Interviewer: The surface in question is an exposed strand and the neighbouring helix of Pcc1, an archaeal transcription factor, and the binder covering it is a nanobody.

The target is: MGLSSEKEKLGIEFTFKLSLPSKRHAEIVYKAIKPETLTPPSYRSRASISMENTTITLKITATDFTSLRAAVNSFLKLLKVSKELIDNLKR

The starting nanobody is: QVQLVESGGGLVQAGGSLRLSCAASGSFGDGDLVGWYRQAPGKERELVAAILSDDVTGYADSVKGRFTISRDNAKNTVYLQMNSLKPEDTAVYYCNFNKRVRRGGGEYYEDYWGKGTPVTVSS

How do they meet?

Designer: The nanobody's CDR2 pairs with the strand, while its framework and other loops reach the helix. All structures and outcomes here are computed predictions, so real binding may differ. Numbering is sequential along each chain, with no antibody scheme.

Interviewer: Each mutant is made from the best design so far, the incumbent, and compared with it. What about L52T with R100E?

Designer: Binder L52 rests on target K80, while R100 has no steady partner. The pair is predicted to be tolerated, and the start stays. T52 lies against target L76, perhaps trading one contact for another.

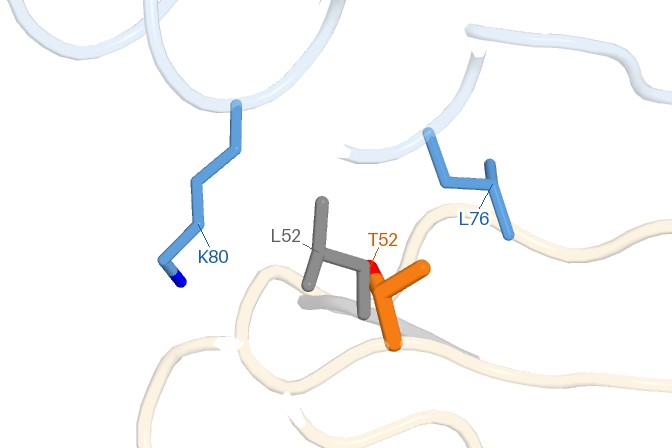
L52T near target L76 and K80, with the old side chain gray, the new orange and target residues blue. These views use one predicted model apiece and draw its polar contacts as dashes; the text counts only contacts that most of the models share.

Interviewer: And T57F with Y109D?

Designer: Binder T57 pairs with target K17 through the backbone, and Y109 leans on target K77. Predicted binding is essentially unchanged, so neither is kept. F57 retains the pairing, which probably asks little of its side chain, and D109 hydrogen-bonds to target N73.

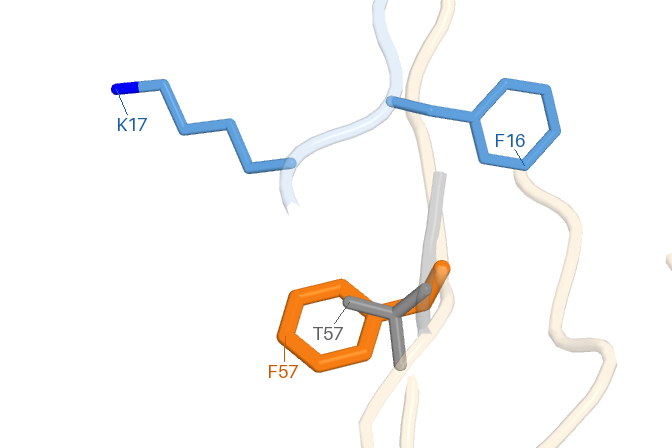
T57F beside target F16 and K17.

Interviewer: What do D55E and R100Y do?

Designer: Binder D55 has a backbone bond to target S19 and a salt bridge to K83; R100 lacks a partner. This mutant ranks far better and becomes the incumbent. E55 keeps the backbone bond but bridges to target K90, and Y100 settles against target K80. The longer acid, the ring's packing or both may help.

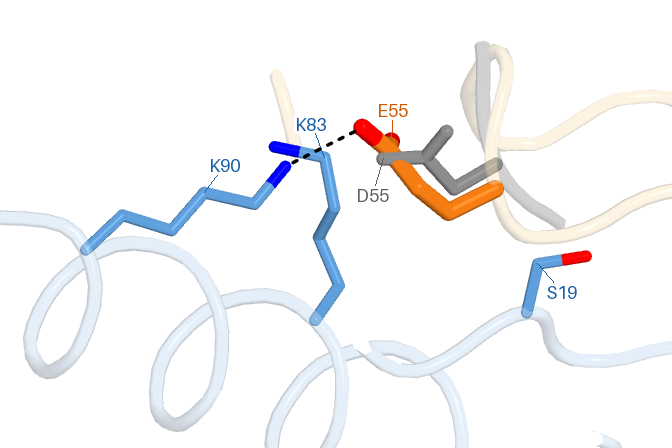
D55E with target S19, K83 and K90.

Interviewer: How about L33D with L52V?

Designer: Binder L33 covers target L76, and L52 covers target L79 and K80. The mutant is far less likely to bind, by the model, and is dropped. No reliable placement emerges, plausibly because a charge and a shorter side chain suit this greasy patch poorly.

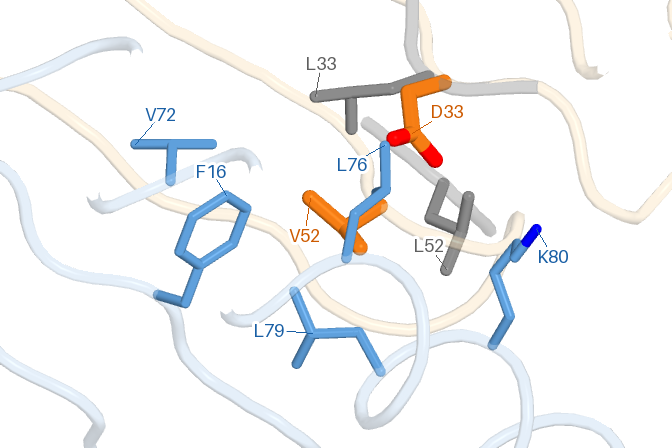
L52V and L33D overlaid on the earlier pose, with target F16, V72, L76, L79 and K80.

Interviewer: And G31N alone?

Designer: Binder G31 only grazes target K80. Predicted binding is greatly reduced, so glycine stays. N31 grazes the same lysine, while binder D61 loses its backbone bond to target E13. The local contacts don't explain this; the loop may need glycine's backbone freedom.

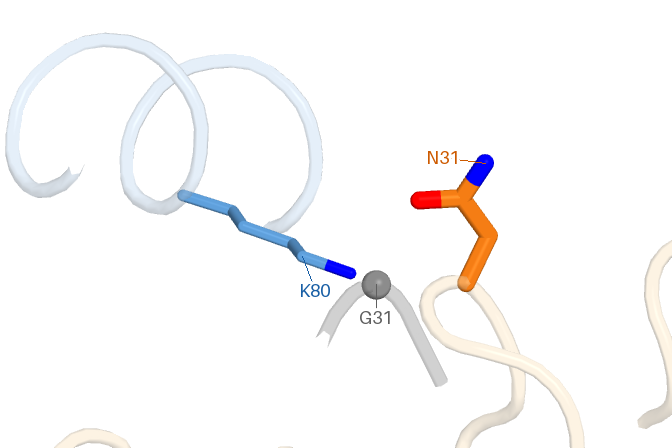
G31N near target K80.

Interviewer: What happens with D54P and E107D?

Designer: Binder D54 has no stable contact, and E107 brushes target K77. The pair is predicted to be advantageous and is carried forward. Neither position changes partners, but binder D30 and L52 now meet target K83, and binder E44 meets target F65. The benefit may be indirect, perhaps through proline stiffening CDR2.

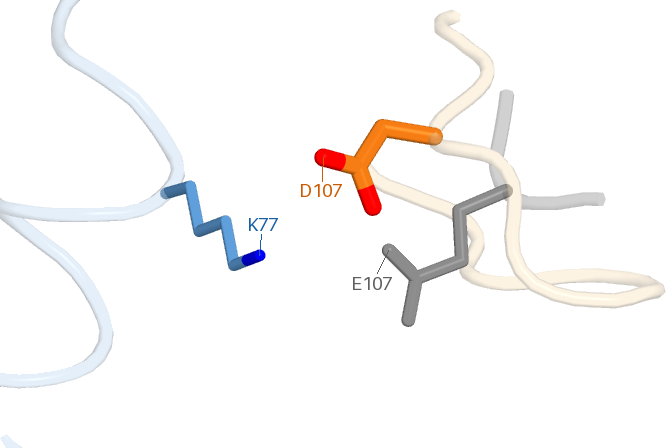
E107D near target K77.

Interviewer: What about S53G with Y59A?

Designer: Binder S53 sits against target K83, and Y59 pairs with the backbone of target T15. The mutant ranks far worse and is set aside. The nanobody shifts, G53 loses contact, and A59 merely skims target I12 and E13. Either edit might loosen the strand pairing.

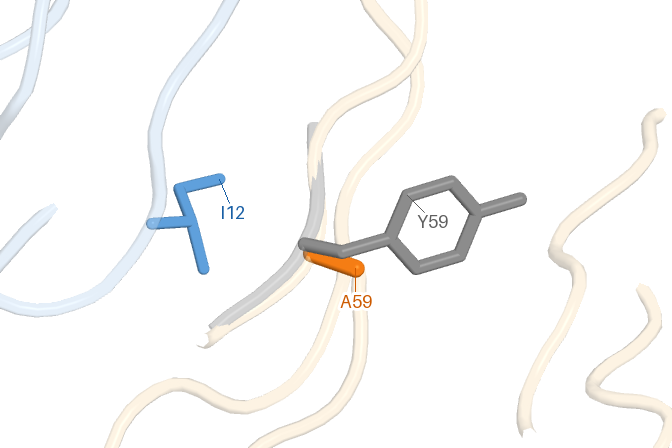
Y59A near target I12, with the old binder overlaid on the mutant's pose.

Interviewer: And S53N with D107G?

Designer: Binder S53 touches target K83, and D107 lightly meets target K77. This pair is predicted to be very damaging, so the incumbent holds. Both contacts vanish, as does the salt bridge from binder D30 to K83. Altered loop shapes could be responsible.

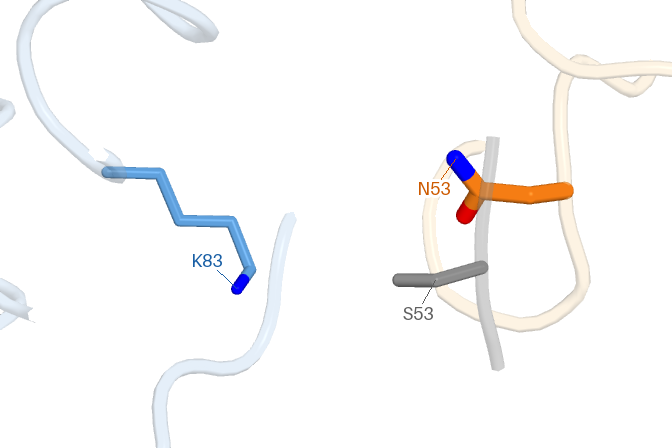
S53N beside target K83.

Interviewer: How do E55R and D111L fare?

Designer: Binder E55 and D111 form salt bridges with target K90 and R69, respectively. The mutant is predicted to bind far more weakly and is discarded. It docks differently, with R55 on target F16 and L111 unengaged, probably because both charge pairs are gone.

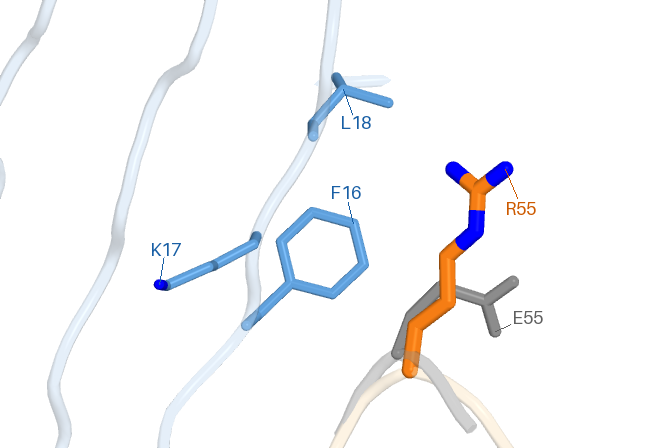
E55R with target F16, K17 and L18, the old binder overlaid on the mutant's pose.

Interviewer: What of N96Y with R102W?

Designer: Binder N96 just reaches target R69, and R102 lies near the similarly charged target K77. The ranking hardly moves, and neither is adopted. The nanobody sits differently, with Y96 on target F65 and W102 free, so the tie says little about the incumbent's interface.

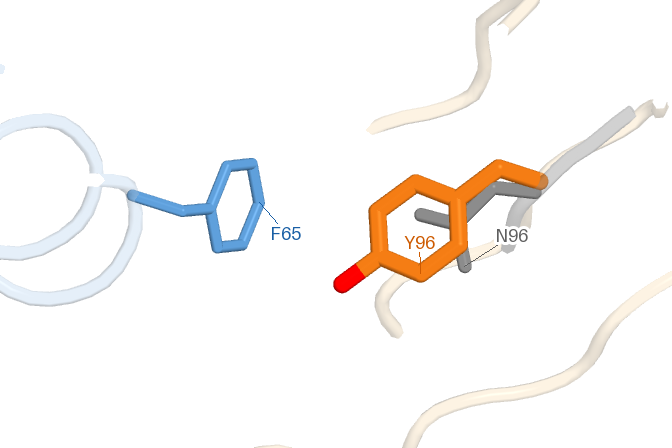
N96Y near target F65, with the old binder overlaid on the mutant's pose.

Interviewer: And L52T with Y100F?

Designer: Binder L52 now rests on target L79 and K83, and Y100 on target K77 and K80. Predicted binding is sharply reduced, and both edits are dropped. T52 meets target L76 instead, and F100 retains only K77. Since L52T is tolerated in the earlier pair, either the tyrosine hydroxyl matters or leucine may count for more in this background.

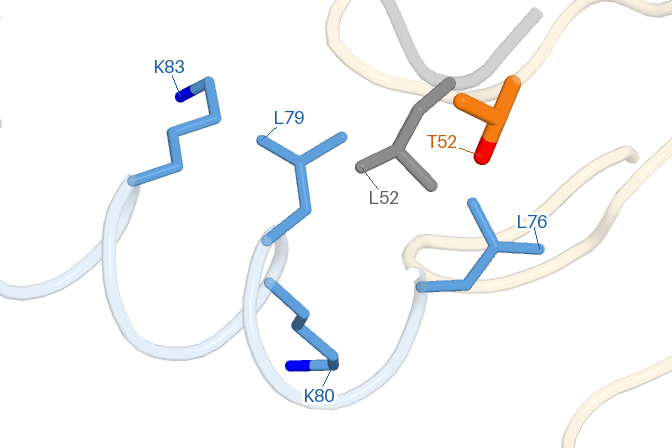
L52T among target L76, L79, K80 and K83.

Interviewer: What does R102P do?

Designer: Binder R102 sits near target K77, positive beside positive. Proline is predicted to be tolerated but isn't kept. It has no lasting contact, which suggests that the repulsion costs little.

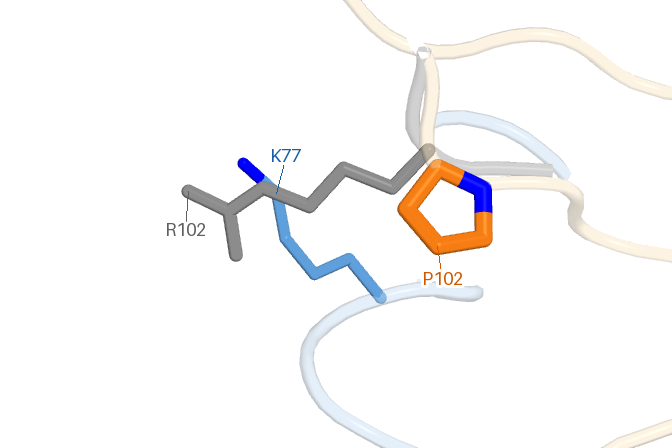
R102P near target K77.

Interviewer: How about E55M with D107I?

Designer: Binder E55 engages target S19, I86 and K90, while D107 brushes target K77. By the model, this mutant is much less likely to bind, so the incumbent stays. M55 holds S19 but loses I86 and the K90 bridge, and I107 finds no partner. The missing negative charges are a plausible cause.

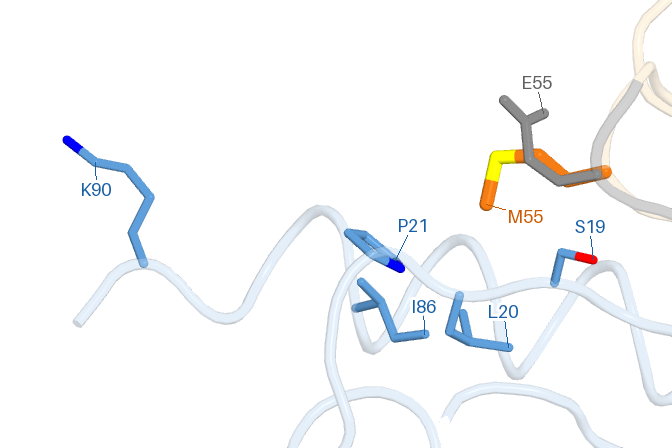
E55M with target S19, L20, P21, I86 and K90.

Interviewer: And V56I?

Designer: Binder V56 lies against target L18. The mutant is predicted to bind more tightly and takes over as incumbent. I56 keeps L18 and also reaches target S82, K83 and I86, so its extra carbon appears to fill space between strand and helix.

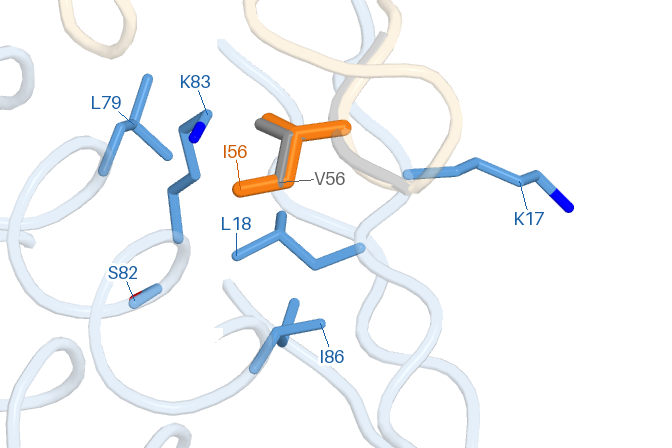
V56I among target K17, L18, L79, S82, K83 and I86.

Interviewer: What about I56V with D111N?

Designer: Binder I56 occupies that groove, and D111 bridges to target R69. The mutant ranks far worse and is rejected. It has no dependable placement. Because it differs from the previous incumbent only by D111N, the lost charge is the likely reason.

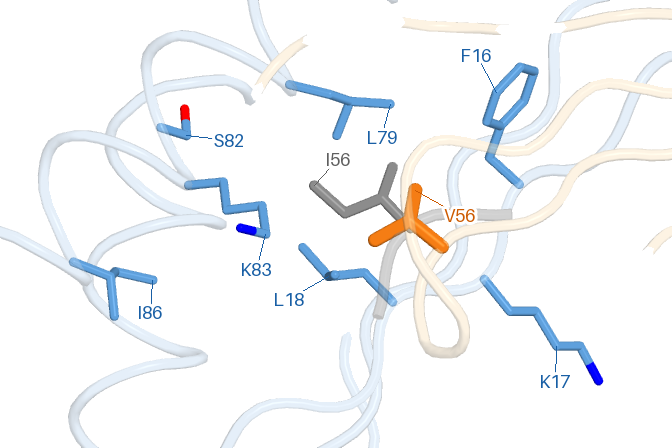
I56V with target F16, K17, L18, L79, S82, K83 and I86.

Interviewer: And G31E with G58R?

Designer: Binder G31 skims target K80, and G58 skims target F14, T15 and F16. Together they are predicted to be highly damaging, and neither is kept. The nanobody relocates, with R58 bonding to target A32 and E36. Larger side chains may not fit the original arrangement.

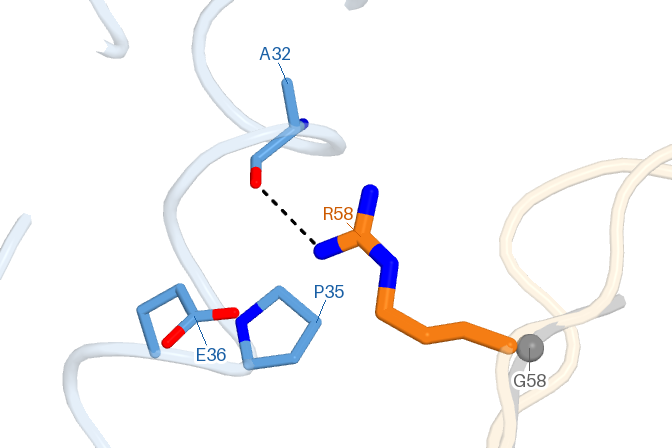
G58R with target A32, P35 and E36, the old binder overlaid on the mutant's pose.

Interviewer: Which design comes out on top?

Designer: The one carrying D54P, D55E, V56I, R100Y and E107D. It ranks far better than the start, and its interface is predicted with confidence.

Its sequence is: QVQLVESGGGLVQAGGSLRLSCAASGSFGDGDLVGWYRQAPGKERELVAAILSPEITGYADSVKGRFTISRDNAKNTVYLQMNSLKPEDTAVYYCNFNKYVRRGGGDYYEDYWGKGTPVTVSS

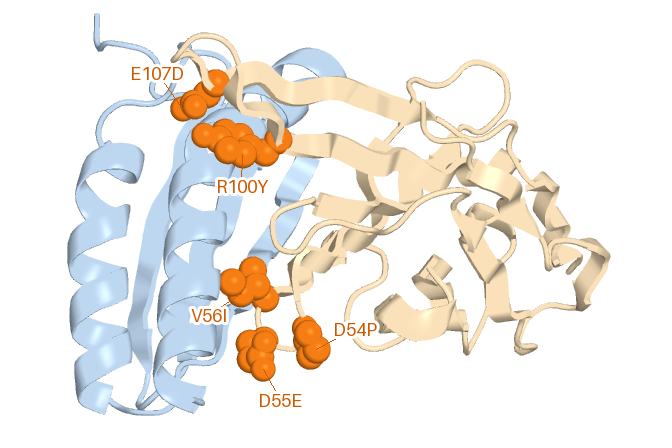
The final complex, with the target pale blue, the binder pale orange and side chains that differ from the start as orange spheres.

Interviewer: What does this target want from a binder?

Designer: The predictions favor backbone pairing from binder positions 55, 57, 59 and 61 to target S19, K17, T15 and E13. Alongside it they favor hydrophobic cover: leucines at 33 and 52 over target L76 and L79, and isoleucine at 56 between strand and helix, the only gain traced to a single edit.

The helix's positive charges are best met by glutamate at binder 55 for target K90 and aspartate at 111 for target R69, with tyrosine at 100 against target K80. Binder position 102 looks permissive.

The predictions argue against removing those acids or replacing binder G31. Changing binder S53, G58 or Y59, removing the acid at 107 or putting a charge at 33 also looks risky, though that evidence comes only from paired edits.